Tuning a minibinder against CutA

The surface this binder covers on CutA, a bacterial divalent-cation tolerance protein, is made mostly of helices and an adjoining loop. The helices offer small alanines among polar side chains, while the loop presents a proline, a tyrosine, a glutamate and exposed backbone.

The target sequence: MTDAIVVLCTCPDQTRADLLCEQLLNQRLAACINQLSGVTSVYRWQGKVERATEIQLIIKSRQPLFAELQACIQANHPYEVPELLALPVSAGLPAYLDWLNEETA

The starting minibinder, 83 residues long: ERERSPAEMADRKIQAMEDEVDRLAAAVAEEGAGSEPAARAVRRFLNYRFLALEMLGEVEPGEARERRAIIDELLRQVLRILQ

The two are predicted to dock like this:
Amino acid sequence: MTDAIVVLCTCPDQTRADLLCEQLLNQRLAACINQLSGVTSVYRWQGKVERATEIQLIIKSRQPLFAELQACIQANHPYEVPELLALPVSAGLPAYLDWLNEETA
Amino acid sequence: ERERSPAEMADRKIQAMEDEVDRLAAAVAEEGAGSEPAARAVRRFLNYRFLALEMLGEVEPGEARERRAIIDELLRQVLRILQ
Repeated sequence: MTDAIVVLCTCPDQTRADLLCEQLLNQRLAACINQLSGVTSVYRWQGKVERATEIQLIIKSRQPLFAELQACIQANHPYEVPELLALPVSAGLPAYLDWLNEETA
Repeated sequence: ERERSPAEMADRKIQAMEDEVDRLAAAVAEEGAGSEPAARAVRRFLNYRFLALEMLGEVEPGEARERRAIIDELLRQVLRILQ
């Protein structure tokens, strides 16, 4: 069984995404982060449907680290209420999961 | 979505410093000042302190002074815990 999680977090631009990634990796709160550009976020805000172009972060981490990961995001993210959702990993390649554990030790 | 001002961003980093002081105190009480959890809390505290001080360069001088006083007090707390 693995305690690995995938954490979804969006950023308004590449500069903020790069800073968050550096902080998460340097603090060993994530092993790997994908940055997906060209993402259109569509959402309801104050009664209206709005659109924004954002950077989607896909963060590979572990459940025991989530509180500290959240604190790191909250300290560095420009939004008051950023998207921050953790999804459990049900299975993964054992060698990859071992590497993930080593990089977040 | 509303973006935070420089002062608000500094306050978030100060909050992270406060959280690390709490983690440090718990780690010292449970495992001792030389433990890895204590060392980790200190490293993260210093990282957030650096980022907070850097952000204060974009904050109005009077508001920056207030926040610097808080940052300095938190550092004193860390030093007291480690003694």

All structures here are models, and every effect on binding is predicted from them rather than measured. Each mutant is built on the current lead, initially the starting design, and compared with it.

The first mutant, p.Glu1Asn, ranks about level with the start. In the binder's N-terminal loop, Glu1 rests against target Tyr79 and hydrogen-bonds to the backbone of target Val81. Asparagine keeps only the Tyr79 contact, and binder Arg4 loses its own contact with that ring. These losses seem to cost little, but the substitution is not kept.

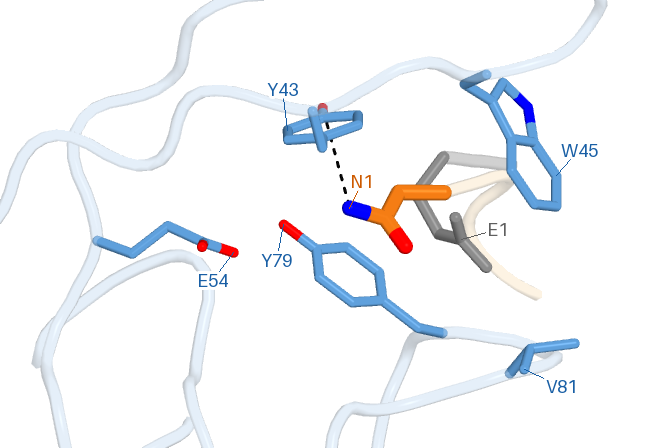
Binder p.Glu1Asn near target Tyr79 and Val81, with the old side chain gray, the new one orange and target residues blue. Only one of the repeated predictions is pictured each time, with dashes for its possible hydrogen bonds; the text counts only contacts that most of the models share.

Pairing p.Met9His with p.Arg12Phe puts the design far behind in the prediction. Both sites lie in the binder's first helix, where Met9 lies against target Asn76 and His77, and Arg12 touches target Gln74 and Ala75 while hydrogen-bonding to the Gln74 backbone. The mutant cannot be placed reliably, so its new contacts are unknown.

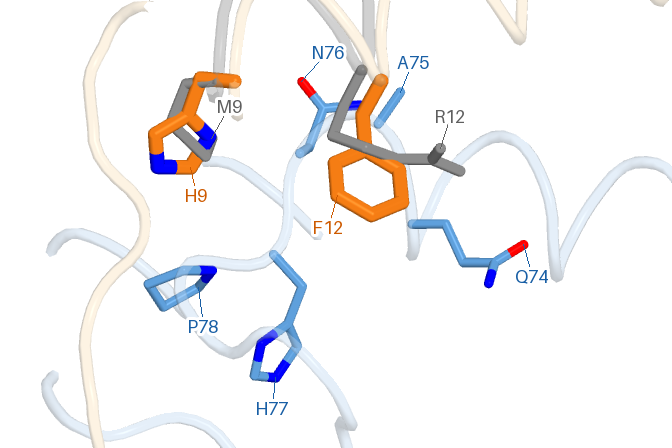
Binder p.Met9His and p.Arg12Phe beside target Gln74 through Pro78.

With p.Met9Asp alone, predicted affinity falls steeply. No dependable structure emerges, but a short, charged aspartate is plausibly a poor replacement for the flexible, nonpolar chain that meets target Asn76 and His77.

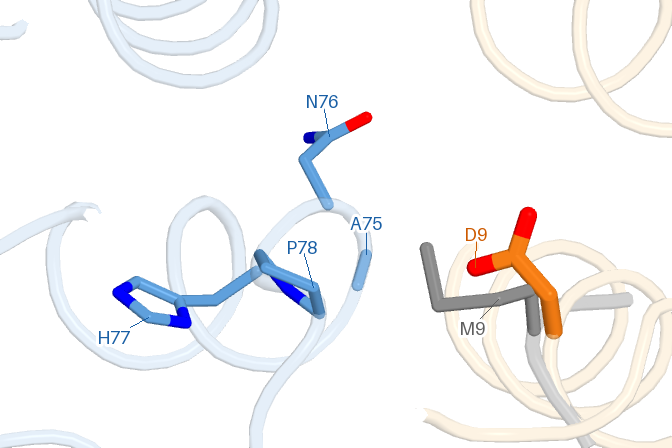
Binder p.Met9Asp with target Ala75, Asn76, His77 and Pro78.

The p.Arg12Lys mutant ranks lower than the current lead. Its placement is uncertain, but since lysine keeps the positive charge, charge alone appears insufficient. Arginine's flat guanidinium group, with several hydrogen-bond donors, may suit the target backbone at Gln74 better.

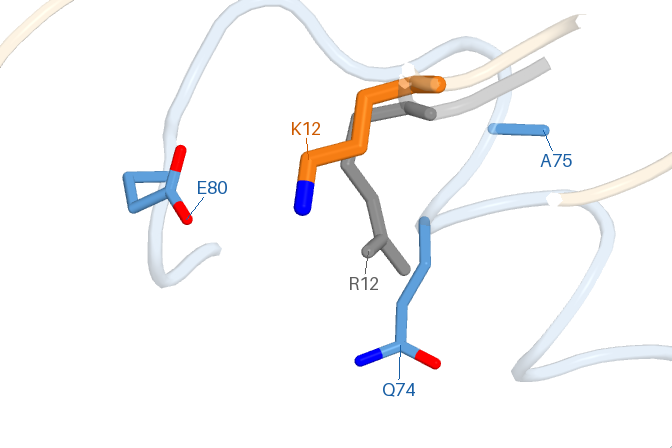
Binder p.Arg12Lys near target Gln74, Ala75 and Glu80.

Combining p.Glu1Leu and p.Met9Tyr gives a design far inferior by the score. Leucine replaces the glutamate beside target Tyr79 and Val81, and a rigid ring replaces the methionine beside target Asn76 and His77. The ring may fit poorly, but there is no trustworthy model, and the two effects cannot be separated.

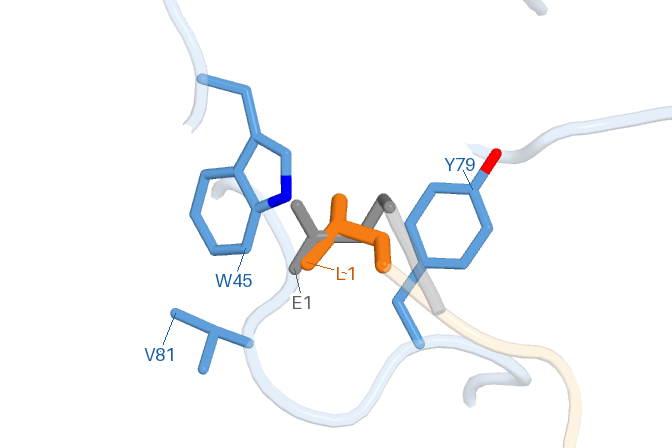
Binder p.Glu1Leu with target Trp45, Tyr79 and Val81.

In the binder's second helix, p.Arg44His with p.Asn47Thr ranks far lower. Binder Arg44 hydrogen-bonds to both the backbone and side chain of target Gln27 and forms a salt bridge with target Glu68, while binder Asn47 hydrogen-bonds to target Gln23. The shorter replacements may not reach these partners, although the mutant's geometry is unresolved.

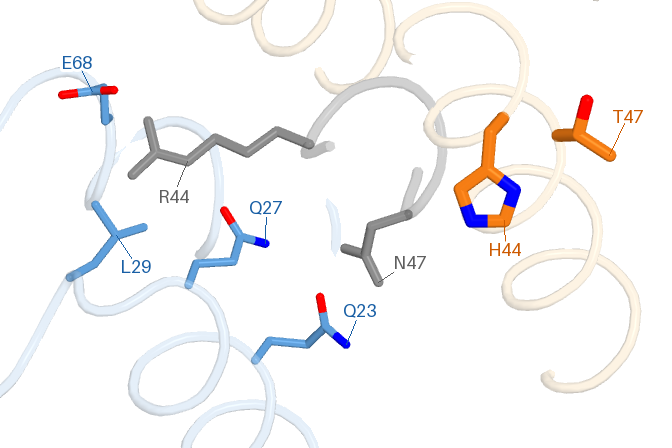
Binder p.Arg44His and p.Asn47Thr, overlaid on the earlier design's pose, near target Gln23, Gln27 and Glu68.

A mutant carrying p.Met9Leu and p.Asn47Phe comes out far behind in the prediction. Leucine is nonpolar like methionine but branched, and phenylalanine cannot reproduce asparagine's hydrogen bond to target Gln23. Either could be responsible, and the modelled complex is too uncertain to tell.

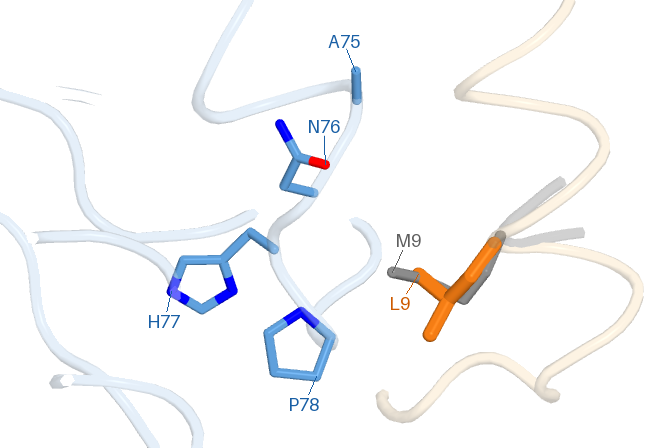
Binder p.Met9Leu beside target Asn76, His77 and Pro78.

When p.Arg4Glu and p.Asp19Ile are made together, predicted affinity drops sharply. Binder Arg4 lies along target Pro78, Tyr79 and Glu80 and hydrogen-bonds to the target backbone at Gln74 and His77, whereas binder Asp19 only grazes target Ala71. A glutamate near target Glu80 could be repelled, but with two substitutions and no reliable structure this remains a guess.

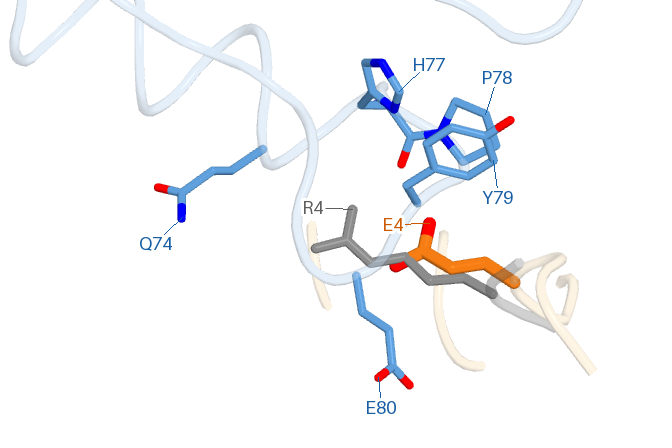
Binder p.Arg4Glu, overlaid on the earlier design's pose, with target Gln74 and His77 through Glu80.

Next, p.Arg12Tyr is inferior by the score. Tyrosine can donate a hydrogen bond, but its stiff ring probably cannot follow arginine's path past target Gln74 and Ala75. Where it sits instead is unclear.

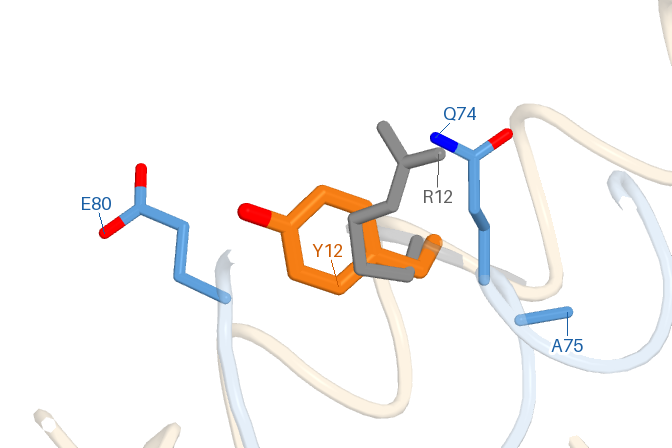
Binder p.Arg12Tyr near target Gln74, Ala75 and Glu80.

The substitution p.Tyr48Met ranks far lower. From the binder's second helix, Tyr48 hydrogen-bonds to target Gln27 and leans on target Ala75, linking two target helices. No firm pose is predicted, but methionine has neither the hydroxyl nor the ring, which probably explains the loss.

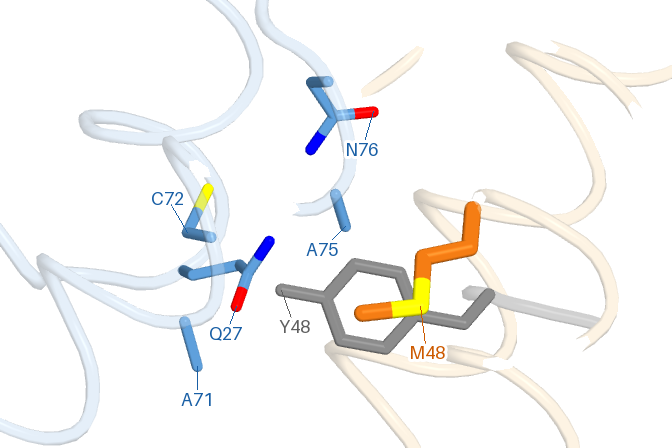
Binder p.Tyr48Met among target Gln27, Cys72 and Ala75.

On its own, p.Arg12Phe lowers predicted affinity. Its contacts are uncertain, though a phenyl ring cannot replace arginine's hydrogen bond to the target Gln74 backbone. The fall is smaller than when p.Met9His accompanies it, suggesting that the histidine adds a cost of its own.

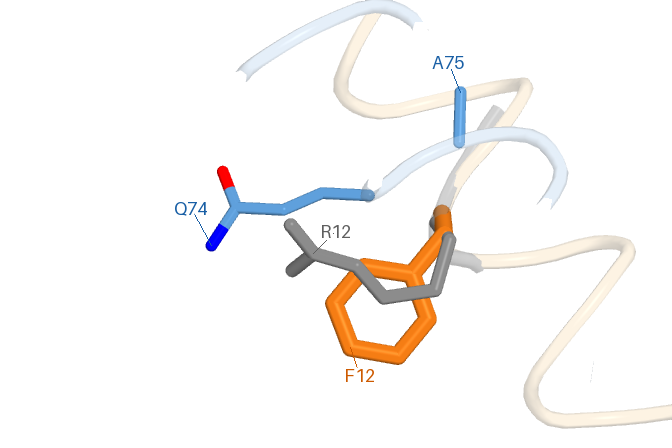
Binder p.Arg12Phe beside target Gln74 and Ala75.

Back in the binder's loop, p.Arg4Leu comes out far ahead in the prediction and becomes the current lead. Leucine gives up arginine's hydrogen bonds to target Gln74 and His77, yet keeps the main-chain hydrogen bond with target Pro78 and still nestles against Pro78, Tyr79 and Glu80. Meanwhile, binder Arg12 gains a hydrogen bond to the target Glu80 backbone, and binder Glu8 no longer sits near that residue's like charge. A compact nonpolar side chain may let the neighboring residues settle more comfortably around the target loop.

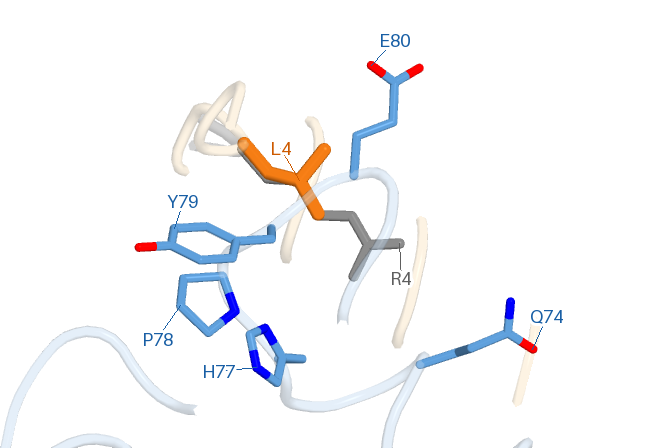
Binder p.Arg4Leu with target Gln74, His77, Pro78, Tyr79 and Glu80.

With p.Asp19Phe added, predicted affinity rises, and this mutant takes over as the current lead. Aspartate at this first-helix position has no lasting contact, whereas phenylalanine covers target Ala67, Glu68 and Ala71. Small alanines probably leave a shallow nonpolar surface that suits a ring. Binder Arg44 loses its salt bridge to target Glu68 but now touches target Leu29, and binder Tyr48 reaches target Cys72.

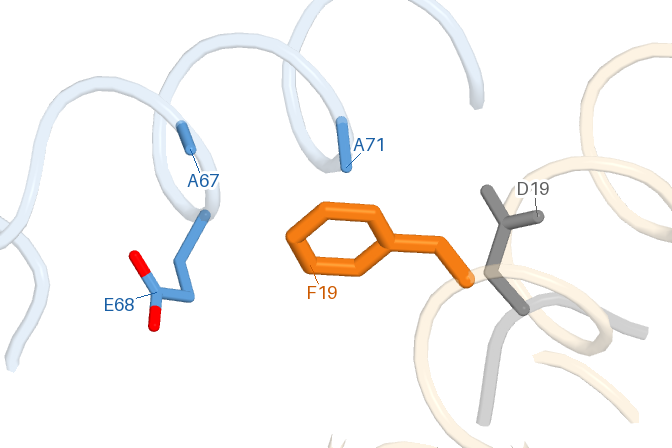
Binder p.Asp19Phe near target Ala67, Glu68 and Ala71.

One helical turn away, p.Ala16Phe ranks far lower. Alanine just brushes target Ala71 and Ala75, while phenylalanine presses on both and on target Gln74. Other contacts appear too, including the salt bridge from binder Arg44, but binder Met9 loses target His77, and binder Phe19 loses target Ala67 and Glu68. The ring may act as a wedge where the proteins already lie close.

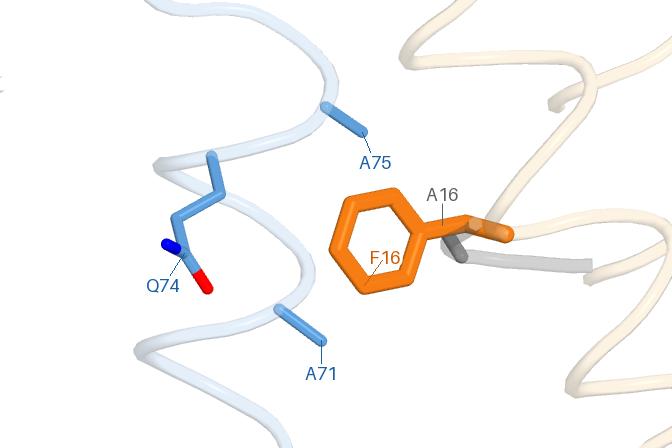
Binder p.Ala16Phe facing target Ala71, Gln74 and Ala75.

The p.Arg12His mutant is far inferior by the score. In the current lead, Arg12 touches target Ala75 and hydrogen-bonds to the target Glu80 backbone. Histidine does neither, bonding to the target Gln74 backbone instead. Despite some new contacts elsewhere, binder Arg44 and Tyr48 both lose hydrogen bonds to target Gln27, so the shorter side chain may shift the wider interface.

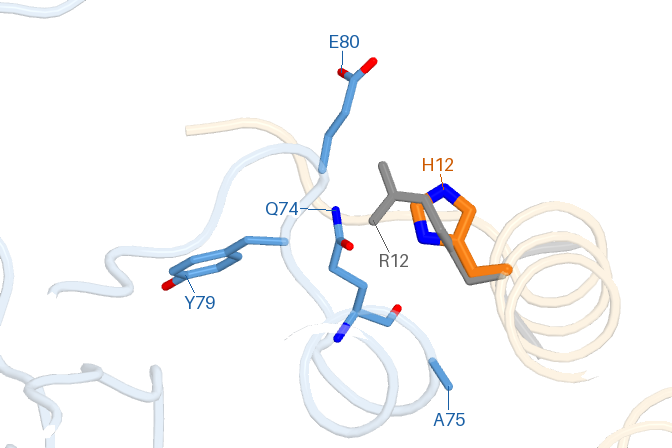
Binder p.Arg12His with target Gln74, Ala75, Tyr79 and Glu80.

Together, p.Glu1Asn and p.Glu20Tyr rank higher, and both are kept. In the current lead, Glu1 touches target Tyr43 and Tyr79, and asparagine retains only Tyr79. Binder Glu20 has no stable partner, but tyrosine there rests on target Glu68. Binder Tyr48 trades its contact with target Cys72 for a closer fit against target Gln27, and binder Arg44 leaves target Leu29. Since p.Glu1Asn is neutral in the starting design, the tyrosine is the likelier contributor, perhaps by adding surface and removing a negative charge near target Glu68, but it is not tested alone.

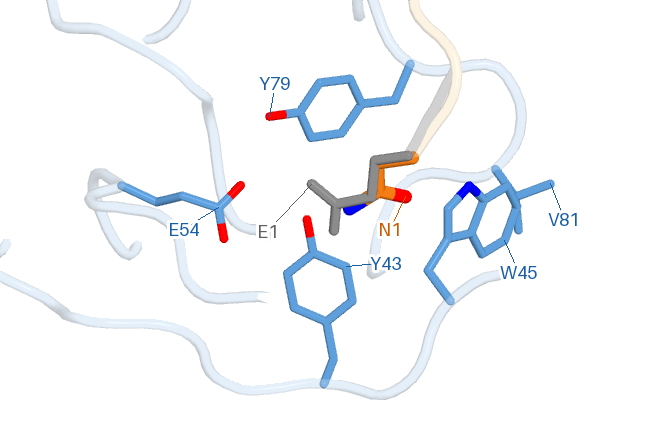
Binder p.Glu1Asn near target Tyr43, Tyr79 and Val81.

This mutant is the best overall and ranks far above the start, carrying p.Glu1Asn, p.Arg4Leu, p.Asp19Phe and p.Glu20Tyr. Its interface is modelled with confidence.

The final sequence: NRELSPAEMADRKIQAMEFYVDRLAAAVAEEGAGSEPAARAVRRFLNYRFLALEMLGEVEPGEARERRAIIDELLRQVLRILQ

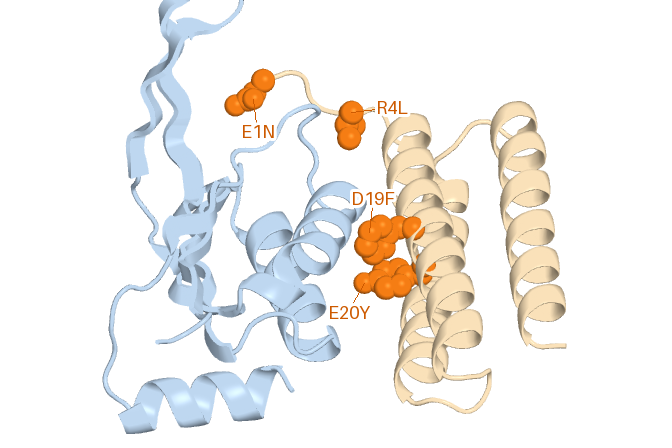
The whole final complex, with the target pale blue, the binder pale orange and side chains that differ from the start as orange spheres.

Against CutA, the predictions favor nonpolar contact in two places: leucine at binder position 4, against the target loop from Pro78 to Glu80, and phenylalanine at binder position 19, over target Ala67, Glu68 and Ala71. Tyrosine at binder position 20 probably extends that second patch. Between them, the binder does best with a flexible methionine at 9, a small alanine at 16 and arginine at 12, which reaches the target backbone and outranks lysine, histidine, phenylalanine and tyrosine.

On the binder's second helix, the predictions favor Tyr48 for its hydrogen bond to target Gln27. Binder Arg44 and Asn47 also look worth keeping as partners for target Gln27 and Gln23, though they are changed only in double mutants. The things to avoid in the binder are aspartate at 9, a bulky ring at 16, the loss of Arg12 or Tyr48 and, less certainly, a negative charge at 4.